# Mutating a helical minibinder against an iron-sulphur cluster biosynthesis protein

The starting design is a 67-residue minibinder that lays two helices across the strands and loops of an iron-sulphur cluster biosynthesis protein from Thermoactinomycetaceae.

Target sequence (possibly a single domain): MSIKIHIDDQAAEALLEKRPEESAALRLAVMNEGCGCGGDIWFEMNWDLPQVDDLQIEEAGVRIILDLKSQEYLEKELFLHYTPEKDAFSLKSRNQIYLHHIHL

Starting binder: QRFREIALNLAVNSFMRRSRGLGEERRERVAEAVIAYYAERYGLDEEEYRRFREEFFAALERRLAAQ

Folding the sequences together gives this model.
């Protein structure tokens, strides 16, 4: 069971340019308010260092990492876009927008 | 090296973005969630967690005062 992330050319170029160091990967994370018993969850996209339990996805030269919890909350096909005019990224599926207007 | 400091700045950014338009009670919960996330990622013990939390609110306060 694997997640496919489509990264457009502009997004890939921007991510590689913005990467703070060669060892950094783009983490997709889920966060939860409170104990997780019906609190709101939300997603974040940040540079981070890979951990041993991460799923790693390499696409267009960009390394993306997810922990086990994040995998459970993400659909299997995602699209990562970059809007140069706004210097902003978005992550979405065919069904929903996970992240909008993210500056890296 | 100083990735923890980068994570601190990113945590404050995440808080400010997520907490926009929220009331005080929910902003507090968002802050604790962001702090807990990074504390788990870096395996912080109880003392380190407390220090990271203090640093988070100090950084947030500086950011808000600069506006």
């Amino acid at each position: 069971m694997s997640i496919k992330i489509h990264i457009d050319d502009q997004a890939a170029e921007a991510l590689l340019e913005k990467r703070p160091e060669e060892s950094a990967a783009l983490r997709l994370a889920v966060m939860n308010e409170g104990c997780g018993c019906g609190g709101d969850i939300w997603f974040e996209m940040n540079w981070d260092l890979p951990q041993v339990d991460d799923l790693q996805i390499e696409e267009a030269g960009v390394r993306i990492i997810l922990d086990l919890k994040s995998q459970e909350y993400l659909e299997k096909e995602l699209f990562l876009h970059y809007t140069p005019e706004k210097d902003a990224f978005s992550l979405k599926s065919r069904n929903q927008i996970y992240l909008h207007h993210i500056h890296l | 090296q100083r990735f923890r400091e980068i994570a601190l700045n990113l945590a404050v950014n995440s808080f400010m973005r997520r907490s926009r338009g929220l009331g005080e009670e929910r902003r507090e919960r968002v802050a604790e969630a962001v702090i807990a996330y990074y504390a788990e990622r870096y395996g912080l013990d109880e003392e380190e967690y407390r220090r990271f939390r203090e640093e988070f609110f100090a950084a947030l306060e500086r950011r808000l005062a600069a506006q």

Helix 1 runs from the target's L49 past N46 to E44, while helix 2 covers the target's W42, M31 and A29. Binder arginines pair with the target's E33, D40 and E44.

The structures here are predictions, and every outcome is computed from them rather than measured. All mutations are in the binder. Each variant is compared with its parent sequence, the best design up to that point.

## I6L

I6, in helix 1, has no persistent contact with the target. With leucine there, predicted stability is essentially unchanged, so the parent sequence stays. L6 reaches the target's D48 and L49, but touching this edge apparently adds little.

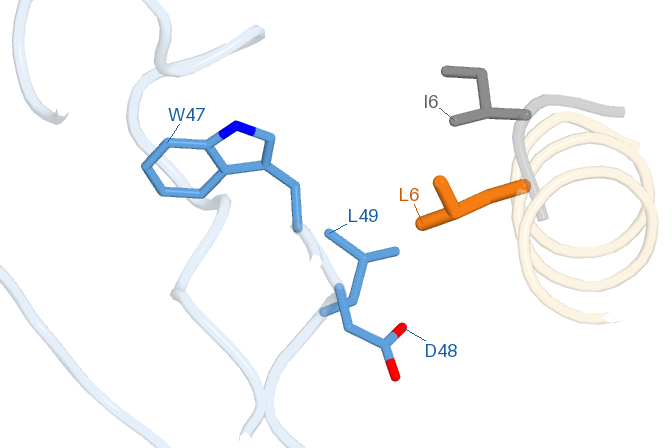
I6L beside the target's W47, D48 and L49, with the old side chain gray, the new one orange and target residues blue. Here and below, any dashes link polar atoms that lie close in one sampled model; the text counts only contacts that most of the models share.

## Y37W

Y37, in helix 2, rests on the target's A29 and M31. The tryptophan variant is expected to bind about as well and is not kept. Its larger ring holds those contacts and extends to target R27, while binder R29 loses its salt bridge to target E33. The site seems to accept extra aromatic bulk without rewarding it.

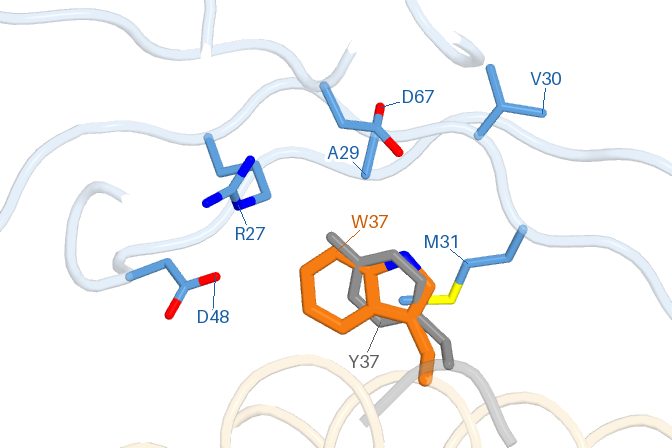
Y37W near the target's R27, A29 and M31.

## R17M + R29H

R17, in helix 1, pairs with target E44 and leans on I102, while R29, in helix 2, pairs with target E33. Replacing both is predicted to destabilize the complex, and the variant cannot be placed reliably. Losing positive charge opposite an acidic surface is a plausible cause, though either mutation could be responsible.

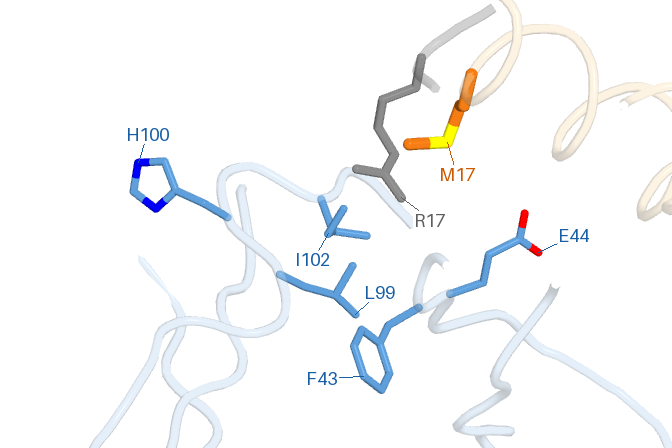
R17M near the target's E44 and I102.

## S14H + R18A + Y37W

In helix 1, S14 hydrogen-bonds to target E44, and R18 bridges target E33 and D40 while lying against W42. Y37 covers target A29 and M31. This variant is expected to be a weaker binder, and its position on the target is uncertain. Since Y37W alone is neutral, suspicion falls on crowding by histidine or the loss of R18's charge.

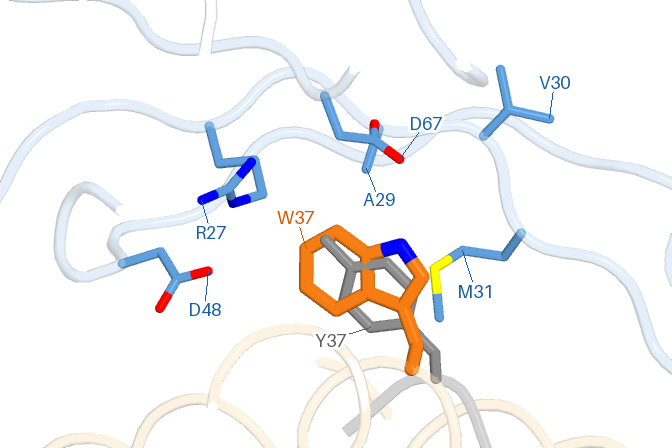
Y37W with the target's R27, A29, M31 and D67.

## A33E + Y37G

Binder A33, in helix 2, touches the target's E33, and Y37 lies over target A29 and M31. The prediction is a less stable complex, with no dependable binding geometry. Glutamate would put like charges together, while glycine removes the ring and tends to loosen a helix. Either could account for the result.

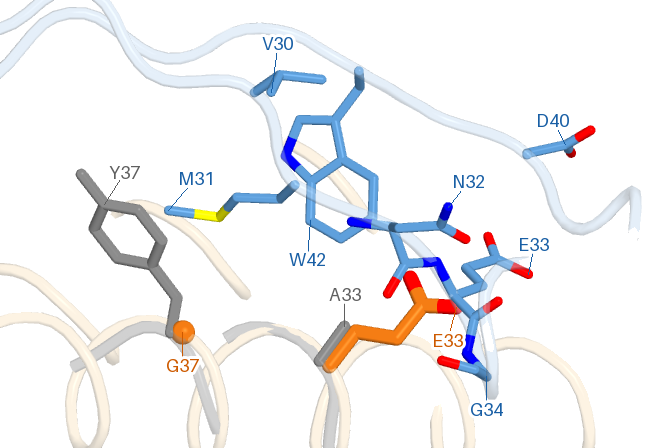
Y37G + A33E overlaid on the parent's pose, near the target's M31, E33 and W42.

## Y42D

Y42, in helix 2, hydrogen-bonds to target D48. Aspartate leaves predicted stability about where it was, so the starting design remains the parent sequence. D42 hydrogen-bonds to target Q51 instead, binder R2 meets target L49, and binder R29 loses its salt bridge. Trading polar partners here may simply break even.

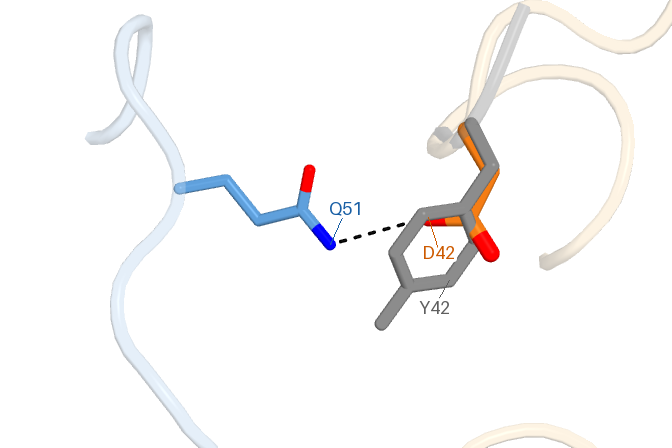
Y42D beside the target's Q51, with the old binder overlaid on the new pose.

## V30I + Y37F

In helix 2, V30 contacts target W42 and Y37 contacts target A29 and M31. The variant is expected to be neither a stronger nor a weaker binder and is set aside. I30 keeps W42 and adds target E33, while F37 keeps the tyrosine's partners. The hydroxyl looks dispensable in this background.

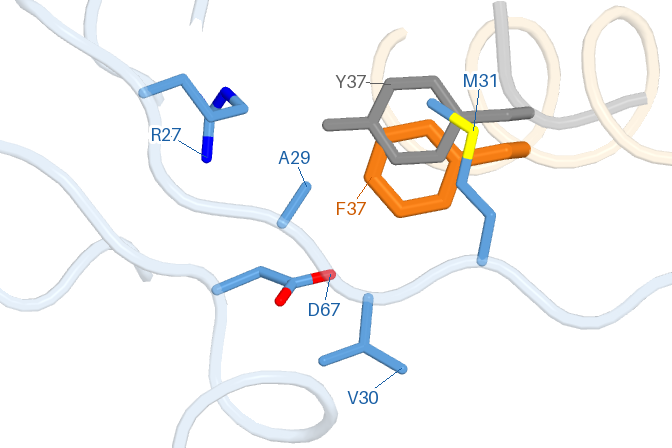
Y37F near the target's A29, M31 and D67.

## F3V + L10F + R29Q

In helix 1, F3 touches target L49 and L10 touches target N46, while R29 pairs with target E33. Together these mutations are predicted to stabilize the complex greatly, and the variant becomes the parent sequence.

V3 retains L49, F10 spreads over the target's R27, M31, E44, N46 and D48, and Q29 only grazes E33. Binder I6 now reaches target E21 and D48, and R17 hydrogen-bonds to the target's M45 backbone. Helix 1 may be seating better, but no single mutation can be credited.

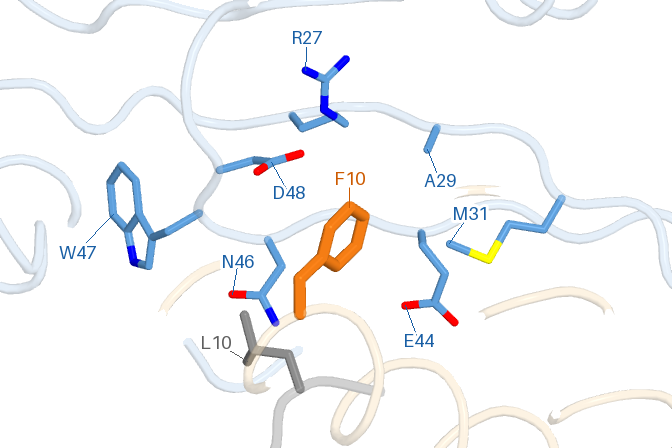
L10F among the target's R27, M31, E44, N46 and D48.

## Y42R

In the new parent sequence, Y42 hydrogen-bonds to target D48 and rests against it and Q51. The arginine variant is expected to be a stronger binder and is carried forward.

R42 forms a salt bridge with D48 and still touches Q51. Binder R41 switches from target D53 and D54 to D48, Y37 gains target D67, and R17 loses its backbone hydrogen bond. Charge pairing, which neither tyrosine nor aspartate can offer D48, probably explains the gain.

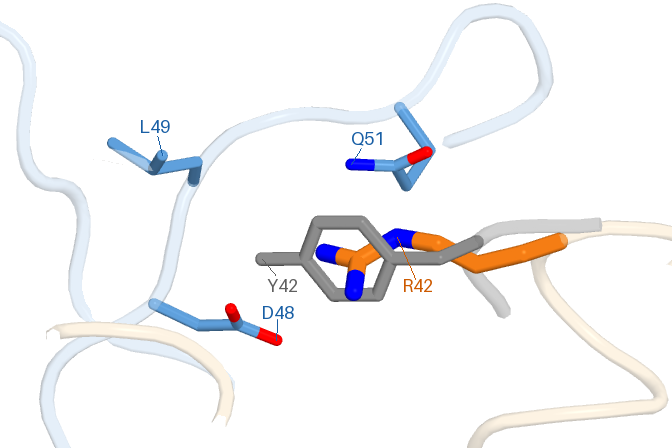
Y42R beside the target's D48, L49 and Q51.

## R26Y + A33L + V34M

All three sit in helix 2. R26 bridges target E33 and D40, A33 touches target W42, and V34 touches target M31 and W42. The combination is predicted to destabilize the complex severely.

Y26 makes no lasting contact, L33 meets target E33 instead of W42, and M34 keeps the valine's partners. Binder Y37 also loses target R27, A29 and D67. Lost salt bridges and added bulk lifting the helix may both contribute.

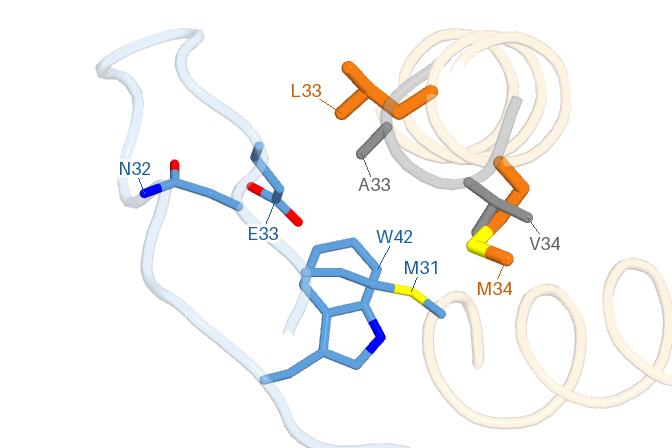
A33L + V34M near the target's M31, E33 and W42.

## R18N

R18 pairs with target E33 and D40 and lies along W42. With asparagine, a weaker binder is expected. N18 still touches W42 and hydrogen-bonds to target E44, which binder S14 and F10 now also engage. Those additions apparently cannot replace the salt bridges, suggesting that this position needs arginine's reach and charge.

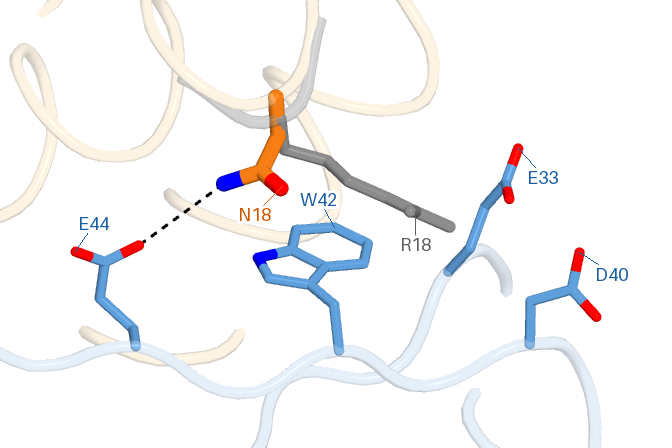
R18N with the target's E33, D40, W42 and E44.

## Q29L + Y37L

Q29 only brushes target E33, whereas Y37 covers target R27, A29, M31 and D67 and hydrogen-bonds to D67. A large drop in stability is predicted.

L29 has no regular partner, and L37 retains only M31. Binder F10 and S14 lose M31 and R18 loses target D40, although R17 and R41 gain polar contacts. The missing ring is the likelier cause, given how little Q29 touches, but the mutations are not separated.

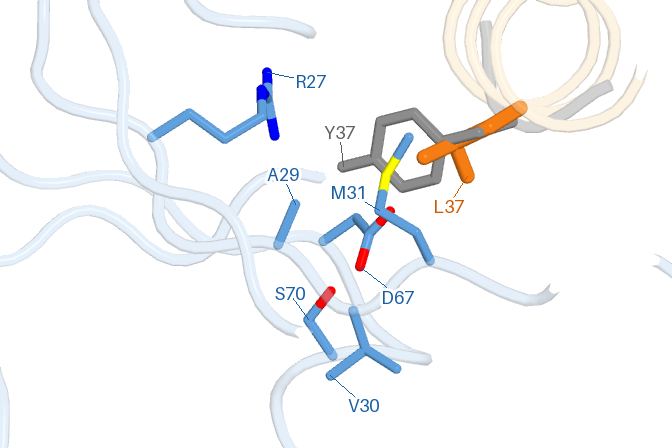
Y37L near the target's R27, A29, M31 and D67.

## R17N + Y37V + E40S

R17 engages target E44 and I102, Y37 spans the patch from target R27 to D67, and E40, in helix 2, forms a salt bridge with target K69. This variant is expected to be a much weaker binder.

N17 scarcely reaches E44, V37 holds only M31, and S40 disengages. Binder F10 and S14 again lose M31, while R41 picks up D67. The shorter side chains probably cannot span the gap, though their individual costs are unknown.

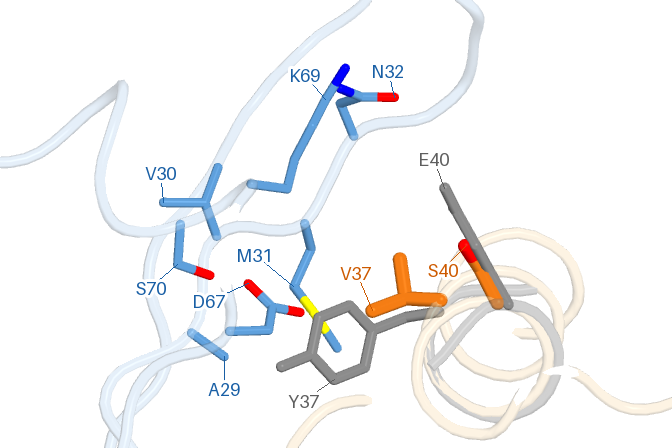
Y37V + E40S near the target's M31, D67 and K69.

## S14I + R17K + E40Q

S14 sits against target M31 and E44, R17 pairs with E44 beside target I102, and E40 pairs with target K69. The mutations are predicted to destabilize the complex sharply, leaving no trustworthy pose. Lysine keeps the charge, so arginine's shape may matter. Crowding by isoleucine or the loss of E40's charge could equally be responsible.

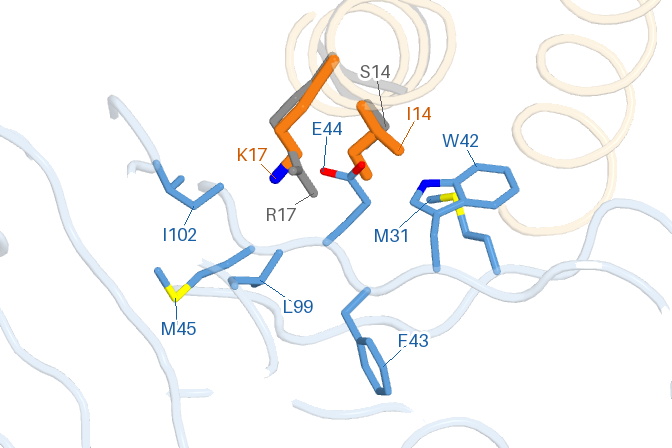
R17K + S14I overlaid on the parent's pose, near the target's M31, E44 and I102.

## R17E + R41F

R17 contacts target E44 and I102. R41, in helix 2, pairs with target D48 and touches D67, but also lies against the like-charged target R27. A far weaker binder is expected from this pair.

E17 loses hold of the target, while F41 contacts R27, Q51 and D67. Binder F10 and S14 find new partners, but R26 loses target D40 and Y37 loses R27. Repulsion between E17 and target E44 is a likely contributor, and the phenylalanine's own effect is unclear.

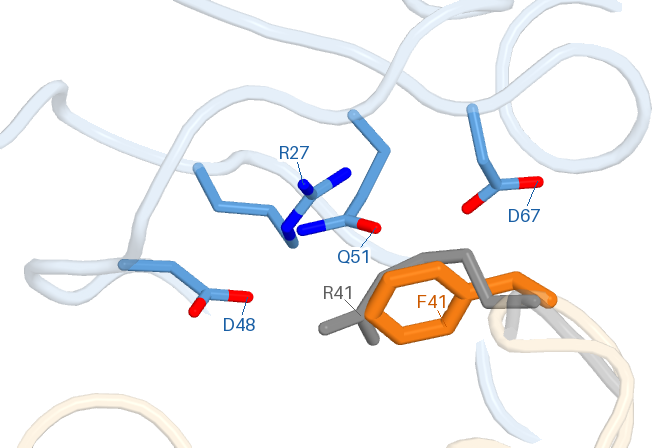
R41F among the target's R27, D48, Q51 and D67.

## F10A + R41L

F10 covers target R27, M31, N46 and D48, and R41 sits by target R27, D48 and D67. This pair is predicted to stabilize the complex, so the variant becomes the parent sequence.

A10 touches only N46, and L41 rests against R27 and Q51. Binder S14 and R17 now hydrogen-bond to N46, and R17 regains the target's M45 backbone, while Y37 loses R27 and R42 loses Q51. Alanine may let helix 1 settle closer, and leucine may relieve repulsion with R27. Their shares are unknown, but a ring at position 10 is evidently not required.

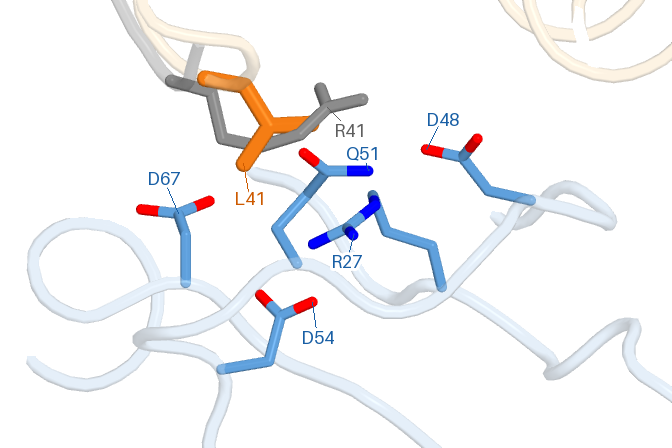
R41L among the target's R27, D48, Q51 and D67.

## R26M + V30F

R26 bridges target E33 and D40, and V30 touches target W42. The complex is predicted to be destabilized. M26 finds no stable partner, while F30 stays on W42. Binder I6 gains target W47, but A33 loses target E33 and Y37 loses D67. As with R26Y, charge loss comes with added bulk near W42, so either may be responsible.

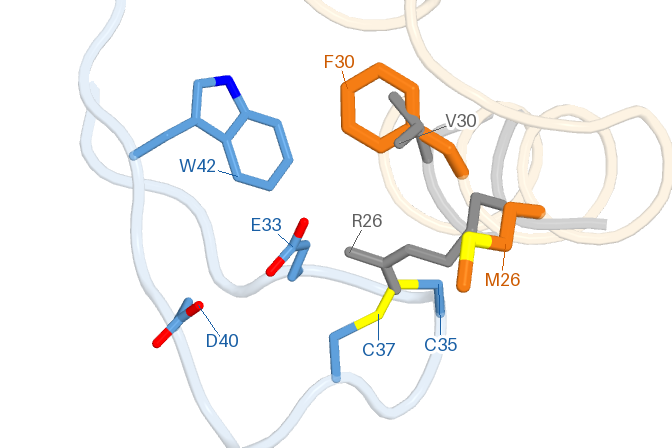
V30F + R26M near the target's E33, D40 and W42.

## R2Y + A10Y + R17T

R2, in helix 1, pairs with target E21 and hydrogen-bonds to the P20 backbone, and A10 touches target N46. R17 pairs with target E44, leans on I102, and hydrogen-bonds to N46 and the backbones of M45 and H103. The variant is expected to be a much weaker binder, with no credible placement. Dismantling the arginine contacts is a plausible cause, and tyrosine may also crowd position 10.

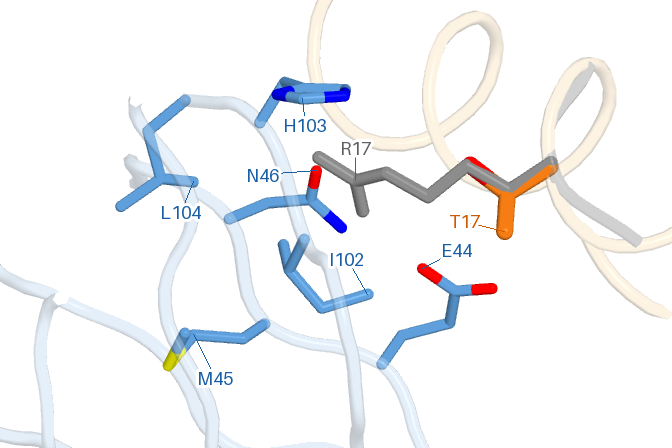
R17T overlaid on the parent's pose, near the target's E44, M45, N46, I102 and H103.

## The resulting design

The best design overall carries F3V + L10A + R29Q + R41L + Y42R. Its modelled interface is confident, and it is expected to be a much stronger binder than the starting design.

Final binder: QRVREIALNAAVNSFMRRSRGLGEERREQVAEAVIAYYAELRGLDEEEYRRFREEFFAALERRLAAQ

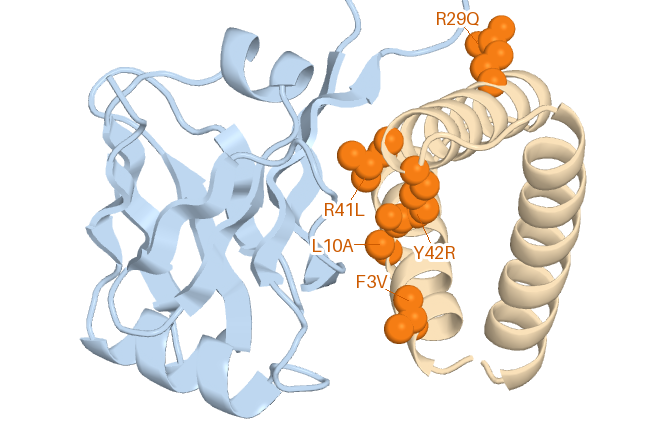
The final complex, with the target pale blue, the binder pale orange and side chains that differ from the start as orange spheres.

## What this target wants

The predictions favor arginines facing the target's acids: binder R17 at E44, R18 and R26 at E33 and D40, and R42 at D48. Single mutations support R18 and R42 directly. Every variant replacing R17 or R26 fares worse, though always with other mutations present. Binder R2 and E40 add salt bridges to target E21 and K69, but neither is tested alone.

Between these charges, the models favor an aromatic ring at binder position 37 over target A29 and M31, and compact side chains at 30, 33 and 34 around target W42. The best design also has small A10 and S14 near target N46, and neutral L41 beside target R27.

The changes to avoid, on this computed evidence, are removing those arginines, putting acids opposite target E33 or E44, giving up the ring at 37, and adding much bulk around target W42.